# A nanobody against the zinc-binding loop region of a lancelet protein

The surface covered by the binder joined a helical face to a neighbouring stretch of β-strand, with loops at its margins. It offered nonpolar side chains for close packing, along with polar groups and exposed backbone for hydrogen bonding. It belonged to the zinc-binding loop region of a homing endonuclease domain-containing protein from Branchiostoma floridae, and the binder was a nanobody (VHH). All structures and binding changes described here were predicted by computation, not observed in experiments.

Target sequence: MAAFYRQRPSNVQEASLRYRIVTKTFVSAEGCIIWKGARTRKGYGKMKVTSGGREETLSPHRLLYFLDSGLDNLDPTMQVSHLCHEKRCVNLAHLSLEQNVVNQQRKNCFAEKHCMGHPQHPDCIIIH

Starting nanobody: QVQLQESGGGLVQAGGSLRLSCAASGSSFIIILMDWDRQAPGKQRELVATIAVGGLTFYADSVKGRFTISRDNAKNTVYLQMNSLKPEDTAVYYCNAFVQFTEENQEDYWGQGTQVTVSS

Folding the sequences together gives this model.
């Protein structure tokens, strides 16, 4: 897990990171907020963040979720899943913090083009 | 093209309140984010508050708890509610918008500013 997620950044750093993310996005016709910056080979967004003199590569969607959540730290065993199945999306309404088992359920919902429900977690957003 | 029109500035006594408005008009567009900045005489321009897509807000430390940024999507208008005003809040307040016309075409727009004066 990136060391960045072990504690909250200062208000100034948080503001700077939010601004960096949002100004490198566009809104799609489907309502996704799409990251335009660098991407991993698997298609997820990535960005470099310097904190405490160390540079880390973080995912914009996971970072933005953490900043908005108010959490003191982000559990490394939890996933920030895309409800919309768009890997570049940073729209918080399309993101869910959940364990891997819930993420596996969503793959089945996507394949069936129908959300079967996820107790204590948001429904999928099925986009054709 | 988008035009930004600020309003709501004026003279108020310390401890008072003002509500600034920034109305955006023009052809089909989406506001990605909108800022309120301010600049006092002889000082550098500073970010006061931001509202962005996805419901995100940010406030400078100097105004947290006193100022609230909000948006009326039906009117394409962003508001800055300023409570518990101090003489240090005296400045020209500027509305700025980062706007999307298409997925590939995004542009910045700036308002002309509105004066806020807080008397002691």
């Amino acid at each position: 897990m990136a060391a960045f997620y072990r504690q909250r950044p200062s208000n100034v750093q948080e503001a700077s990171l939010r601004y960096r993310i949002v100004t490198k996005t566009f809104v799609s016709a489907e309502g996704c907020i799409i990251w335009k910056g660098a991407r991993t080979r698997k298609g997820y967004g990535k960005m470099k963040v310097t904190s405490g003199g160390r540079e880390e590569t973080l995912s914009p969607h996971r970072l933005l979720y953490f900043l908005d959540s108010g959490l003191d730290n982000l559990d490394p065993t939890m996933q920030v899943s895309h409800l919309c199945h768009e890997k570049r999306c940073v729209n918080l309404a399309h993101l869910s913090l959940e364990q891997n088992v819930v993420n596996q359920q969503r793959k089945n919902c996507f394949a069936e083009k129908h959300c079967m429900g996820h107790p204590q977690h948001p429904d999928c957003i099925i986009i054709h | 093209q988008v035009q930004l029109q600020e309003s709501g500035g004026g003279l108020v006594q310390a401890g008072g309140s003002l509500r600034l408005s920034c109305a955006a008009s023009g052809s089909s567009f989406i506001i990605i984010l909108m800022d309120w900045d301010r600049q006092a005489p002889g000082k550098q321009r500073e970010l006061v508050a931001t509202i962005a897509v996805g419901g995100l807000t940010f406030y400078a430390d100097s105004v947290k708890g006193r100022f609230t940024i909000s948006r009326d999507n039906a009117k394409n208008t962003v508001y800055l509610q300023m409570n518990s005003l101090k003489p240090e809040d005296t400045a020209v307040y500027y509305c700025n918008a980062f706007v999307q016309f298409t997925e590939e075409n995004q542009e910045d727009y700036w308002g002309q500013g509105t004066q806020v004066t807080v008397s002691s």

Residues are numbered sequentially along each chain, without an antibody numbering scheme. Each variant was made from, and compared with, the parent sequence, meaning the best design up to that point.

## Ile32→Phe

In terms of predicted binding, Ile32→Phe made the nanobody far inferior to the parent sequence. Ile32, in CDR1, had only grazed the target's Val22, Thr25 and Val27, and with phenylalanine there the complex could not be modelled reliably. The light contact may have concealed a space too tight for a rigid ring. The mutation was dropped.

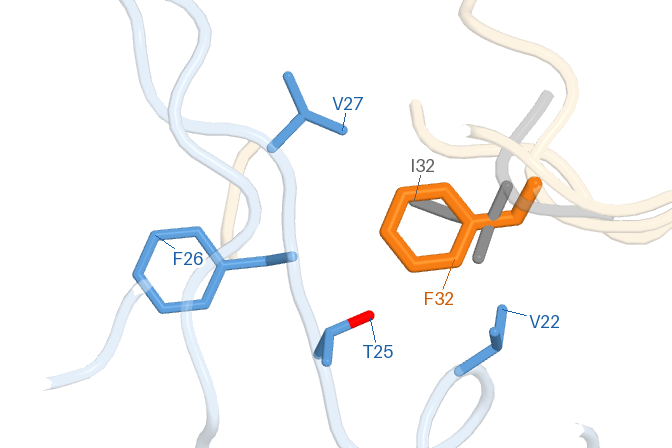
Ile32→Phe near Val22, Thr25, Phe26 and Val27, with the old side chain in gray, the new one in orange and target residues in blue. Dashes in these pictures mark polar contacts in a single prediction; the text counts only contacts that most of the models share.

## Leu33→Ile + Phe58→Tyr

Relative to the parent sequence, Leu33→Ile + Phe58→Tyr made the predicted interaction weaker. In CDR1, isoleucine rested against the target's Tyr19 as leucine had. In CDR2, Phe58 had lain against the target's Asn11 and Ala15, whereas tyrosine retained only Ala15. The added hydroxyl may have displaced the ring, but the branching of isoleucine could also have contributed. Neither mutation was kept.

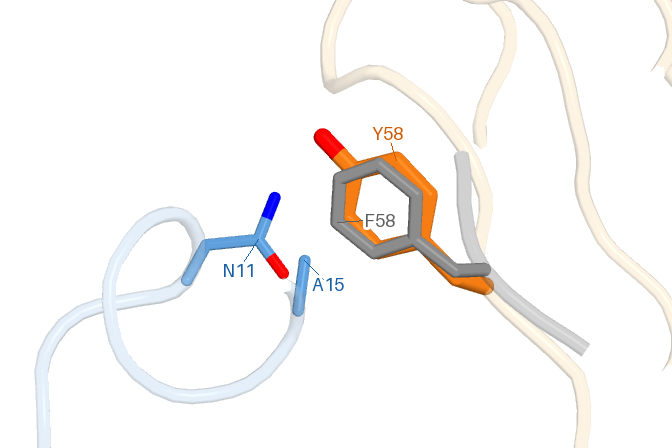
Phe58→Tyr with the target's Asn11 and Ala15.

## Phe58→Ser

Phe58→Ser, placed in the parent sequence, shifted predicted binding unfavorably. Serine gave up the ring's contacts with Asn11 and Ala15 and merely brushed the target's Arg18. The binder's Val53 and Leu56 gained contacts with Val27 and Arg18, respectively, but these apparently did not make up for the loss of a broad nonpolar surface against the helix. Phe58 stayed.

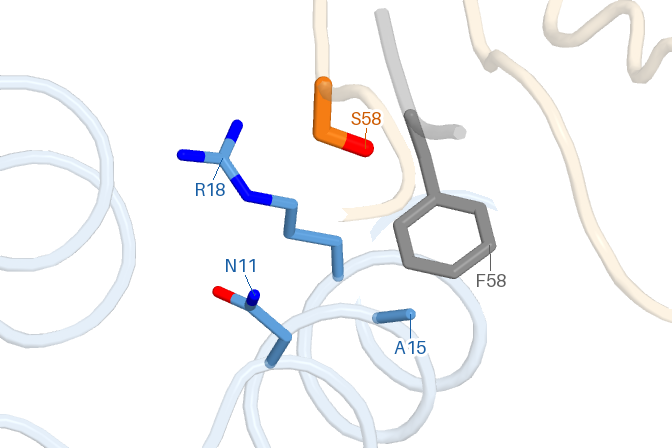
Phe58→Ser with the target's Asn11, Ala15 and Arg18.

## Val53→Phe + Gln106→Trp

With Val53→Phe + Gln106→Trp, predicted binding moved steeply downward. Val53, in CDR2, had sat against the target's Ile33, while Gln106, in CDR3, had hydrogen-bonded to the target's Lys36 and the backbone of Thr25. The variant yielded no dependable binding geometry. Crowding at position 53 and loss of the glutamine amide were both plausible causes, and the paired change could not distinguish them. Both mutations were discarded.

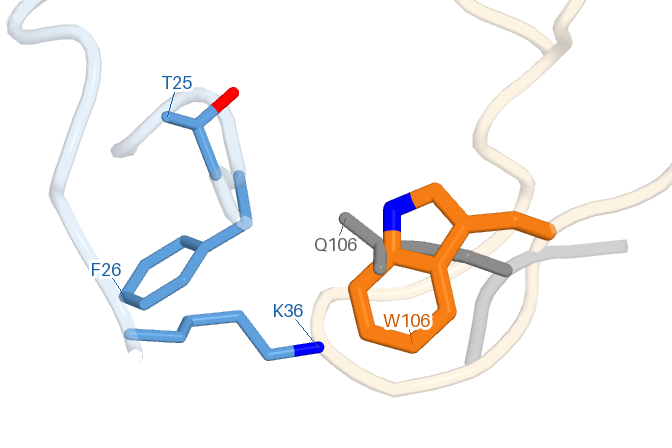
Gln106→Trp with the target's Thr25, Phe26 and Lys36.

## Ile30→Ser

Introducing Ile30→Ser sharply lowered the nanobody's predicted affinity. Ile30, in CDR1, had made a hydrophobic contact with Val27 on the target's strand, and the serine variant could not be placed on the target with confidence. A small polar side chain probably left that valine uncovered or altered the shape of the loop. Isoleucine was retained.

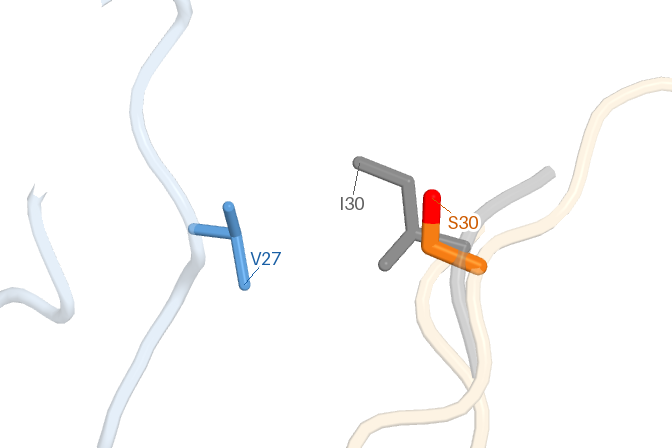
Ile30→Ser with the target's Val27.

## Leu33→Asp

As a binder of the target, the Leu33→Asp variant was predicted to be much inferior to the parent sequence. Leucine had leaned on the target's Tyr19, but with aspartate no credible complex emerged. A carboxylate is costly to remove from water, and this largely nonpolar part of the helix presumably offered too little in return. The mutation was rejected.

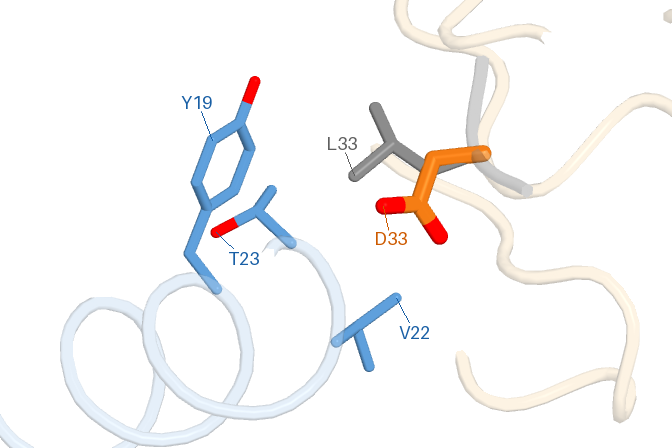
Leu33→Asp, with the variant laid onto the earlier design's pose, beside the target's Tyr19, Val22 and Thr23.

## Asp108→Ser

Compared with the parent sequence, Asp108→Ser made the modelled interaction stronger. Neither aspartate nor serine at this CDR3 position made persistent contact with the target, so the contacts did not explain the gain. An indirect effect on loop conformation or overall charge was possible. The variant became the new parent sequence.

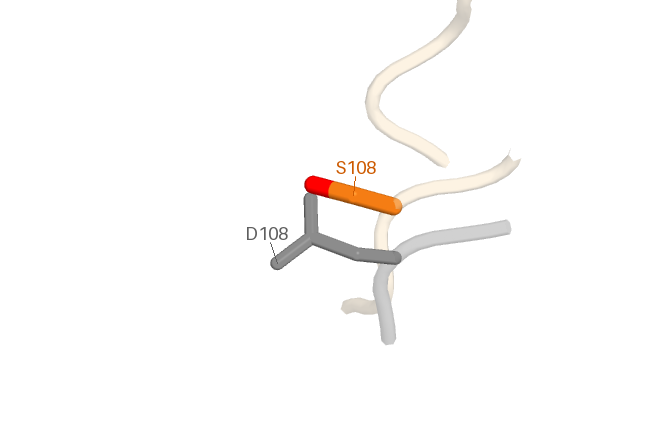
Asp108→Ser, with no target residue close enough to be drawn.

## Thr57→Phe

Thr57→Phe left predicted binding about where it had been. Threonine and phenylalanine at this CDR2 position both only skimmed the target's Arg18. The side chain seemed to lie at the margin of the interface, where a ring could be accommodated but found little to cover. The parent sequence was unchanged.

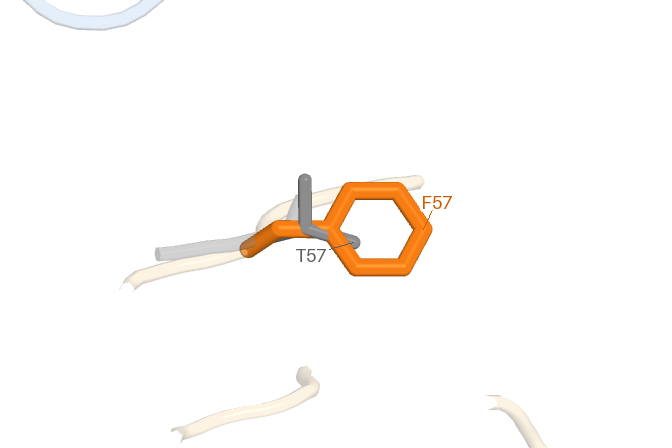
Thr57→Phe, with no target residue near enough to be shown.

## Phe98→Tyr

For Phe98→Tyr, the direction of predicted binding was upward. Phe98, in CDR3, had rested against the target's Thr23. Tyrosine preserved that contact and added hydrogen bonds to the backbone of Thr23 and Thr25, where the helix gave way to the strand. The ring probably held the new hydroxyl in reach of backbone groups that phenylalanine could not satisfy.

Elsewhere, the binder's Leu47 met Ala15, Phe58 reached Glu14, and Asp61 gained a backbone hydrogen bond with Asn11, while Ile30 lost its contact with Val27. Tyr98 was carried forward alongside Ser108.

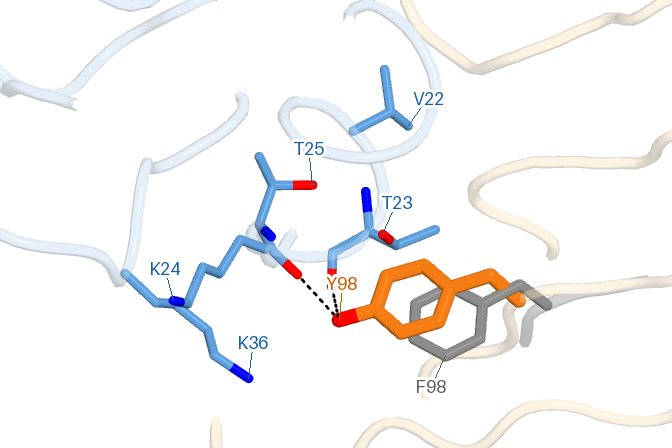
Phe98→Tyr with the target's Val22, Thr23, Lys24, Thr25 and Lys36.

## Leu33→Met + Thr57→Ile

Introducing Leu33→Met + Thr57→Ile raised the computed affinity. Methionine touched the target's Tyr19 and Val22, as leucine did in the parent sequence, and isoleucine, like threonine, stayed at the fringe of the target's Arg18 and Asp68. The binder's Gln106 gained a contact with Phe26.

Flexible methionine may have fitted the helix more closely, or isoleucine may have steadied CDR2. The nearly unchanged contacts did not settle the matter, and neither mutation could be credited alone. Both entered the parent sequence.

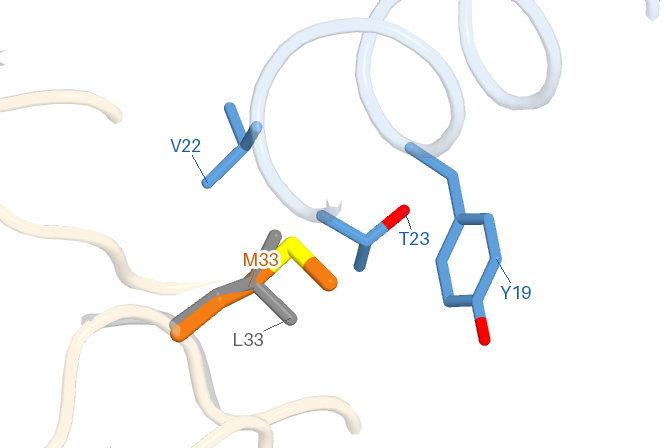
Leu33→Met with the target's Tyr19, Val22 and Thr23.

## Glu103→Gly

In predicted binding, Glu103→Gly left the nanobody far below the parent sequence. Glu103, in CDR3, had lain against the target's Phe26 and hydrogen-bonded to the backbone of Ala29, whereas glycine made no lasting contact. The binder's Glu104 moved against Phe26, Ala52 met Val22, and Gln106 bonded to the Thr25 backbone. However, Leu56 lost Asp68, Tyr98 lost Val22, and Asp61 lost a hydrogen bond to Asn11.

Removing the side chain and making the loop more flexible probably unsettled the wider interface. Glu103 was kept.

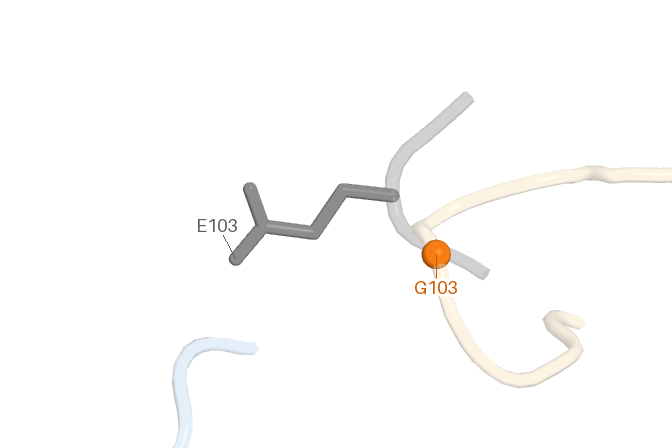
Glu103→Gly, with the old binder laid onto the new pose and no target residue close enough to be drawn.

## Phe58→Ile + Tyr59→Pro

Against the parent sequence, Phe58→Ile + Tyr59→Pro made the predicted interaction much weaker. Phe58 by then spanned the target's Asn11, Glu14, Ala15 and Arg18, of which isoleucine reached only Ala15 and Arg18. Tyr59 had formed a backbone hydrogen bond with Asn11, but proline, which lacks an amide hydrogen and constrains the chain, did not engage the target.

The binder's Asp61 also lost its backbone bond to Asn11, and Leu56 parted from Asp68 and Leu92, although Met33 gained Thr23. Either mutation could have loosened the hold of CDR2, and neither was adopted.

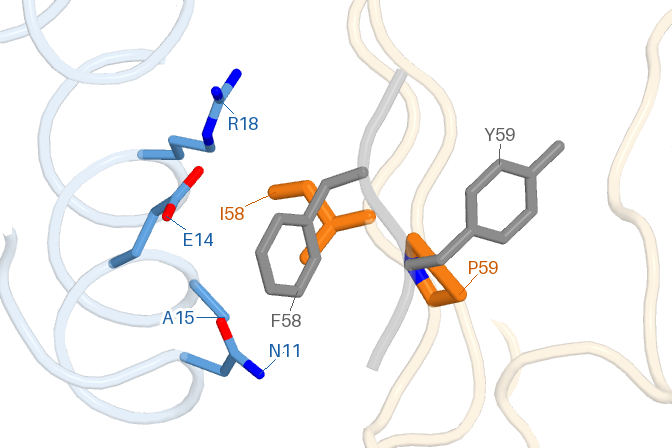
Phe58→Ile + Tyr59→Pro with the target's Asn11, Glu14, Ala15 and Arg18.

## Phe58→Leu

Placed in the parent sequence, Phe58→Leu caused a large unfavorable shift in predicted binding. Of the helical patch that the ring had covered, leucine kept only Ala15. The binder's Tyr59 and Asp61 lost their backbone hydrogen bonds to Asn11, and Leu56 lost Asp68.

Hydrophobicity alone thus appeared insufficient. Together with the serine, isoleucine and tyrosine variants, this suggested that the flat, unsubstituted ring best fitted the helix and helped position its neighbours. Phe58 again stayed.

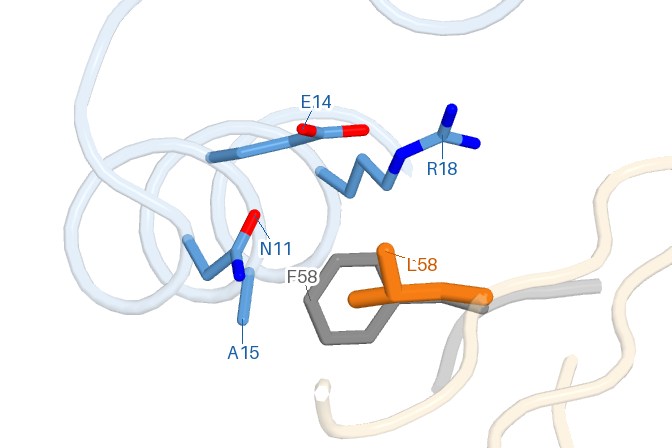
Phe58→Leu with the target's Asn11, Glu14, Ala15 and Arg18.

## Tyr98→Gly

With Tyr98→Gly, computed binding turned sharply downward. Glycine lost the packing against the target's Val22 and Thr23 and the hydrogen bonds to the Thr23 and Thr25 backbone. The binder's Ile30 returned to Val27 and Asp35 engaged Tyr19, but Glu103 lost its bond to Ala29, Gln106 left Phe26, and Asp61 lost its backbone bond to Asn11.

Read with the phenylalanine comparison, this suggested that the ring filled the site while the hydroxyl secured it. Tyr98 was retained.

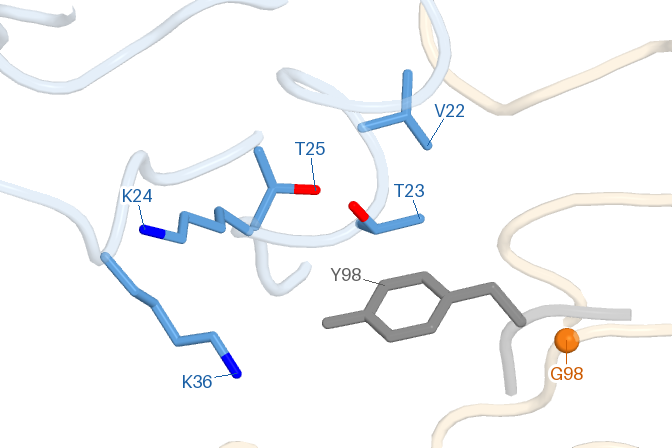
Tyr98→Gly with the target's Val22, Thr23, Lys24, Thr25 and Lys36.

## Leu56→Tyr

Introducing Leu56→Tyr lowered the predicted affinity. Leu56, in CDR2, had nestled against the target's Leu64, Asp68 and Leu92. Tyrosine kept Leu64 and Leu92, exchanged Asp68 for Val22, and added hydrogen bonds to the backbone of Val90 and Leu92. Meanwhile, the binder's Tyr98 lost Val22 and Gln106 lost Phe26.

The larger side chain may have gained its local bonds at the expense of the fit of CDR3. The mutation was not kept.

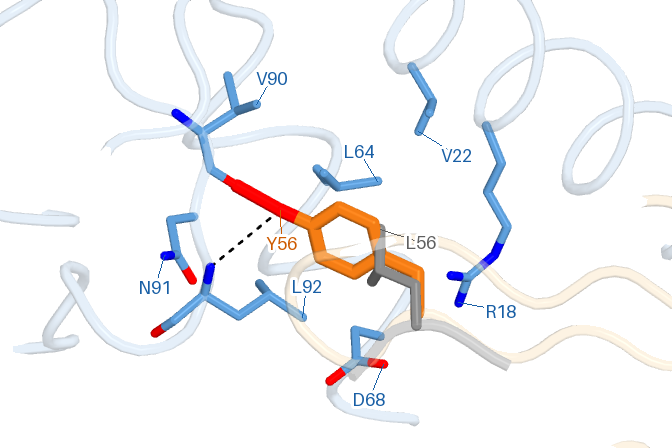
Leu56→Tyr with the target's Arg18, Val22, Leu64, Asp68, Val90, Asn91 and Leu92.

## The resulting design

The best design overall combined Leu33→Met + Thr57→Ile + Phe98→Tyr + Asp108→Ser. It was predicted to bind far better than the starting nanobody, and its interface was modelled with confidence.

Final nanobody: QVQLQESGGGLVQAGGSLRLSCAASGSSFIIIMMDWDRQAPGKQRELVATIAVGGLIFYADSVKGRFTISRDNAKNTVYLQMNSLKPEDTAVYYCNAYVQFTEENQESYWGQGTQVTVSS

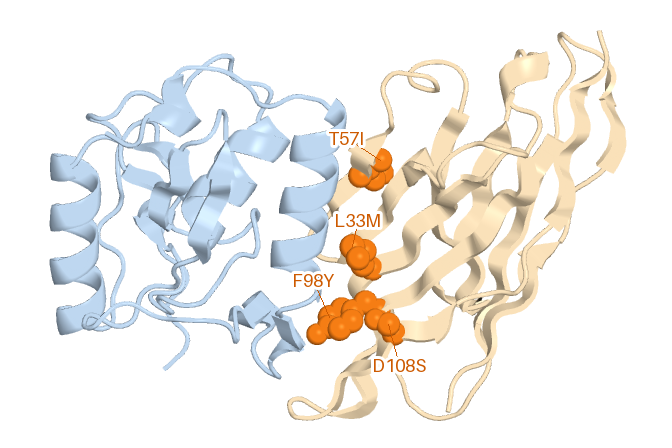
The whole final complex, with the target in pale blue, the binder in pale orange and the side chains that differ from the start as orange spheres.

## What the target asked of a binder

Along the target's helix, the predictions favored phenylalanine at binder position 58, covering Asn11, Glu14, Ala15 and Arg18, with Tyr59 and Asp61 hydrogen-bonding to Asn11. They favored a nonpolar side chain, methionine or leucine, at position 33 against Tyr19 and Val22. Compact aliphatic residues completed this side, with Leu56 against Leu64, Asp68 and Leu92, and Val53 against the target's Ile33.

At the junction of helix and strand, they favored tyrosine at binder position 98, able both to pack and to bond to the Thr23 and Thr25 backbone. Long polar side chains at positions 100, 103 and 106 lay against Phe26 and hydrogen-bonded to Val27, Ala29 and Lys36, respectively, although only Glu103 was tested alone. Position 57 tolerated varied side chains, and serine was preferred to aspartate at 108 without direct contact.

The predictions disfavored aspartate at 33, glycine at 98 or 103, smaller replacements for Phe58, and aromatic bulk at 32 or 56. They also disfavored serine at 30, even though Ile30 was not among the final contacts. Proline at 59, phenylalanine at 53 and tryptophan at 106 were suspect, but had been tried only in pairs. New hydrogen bonds appeared to help when the surrounding fit was largely preserved.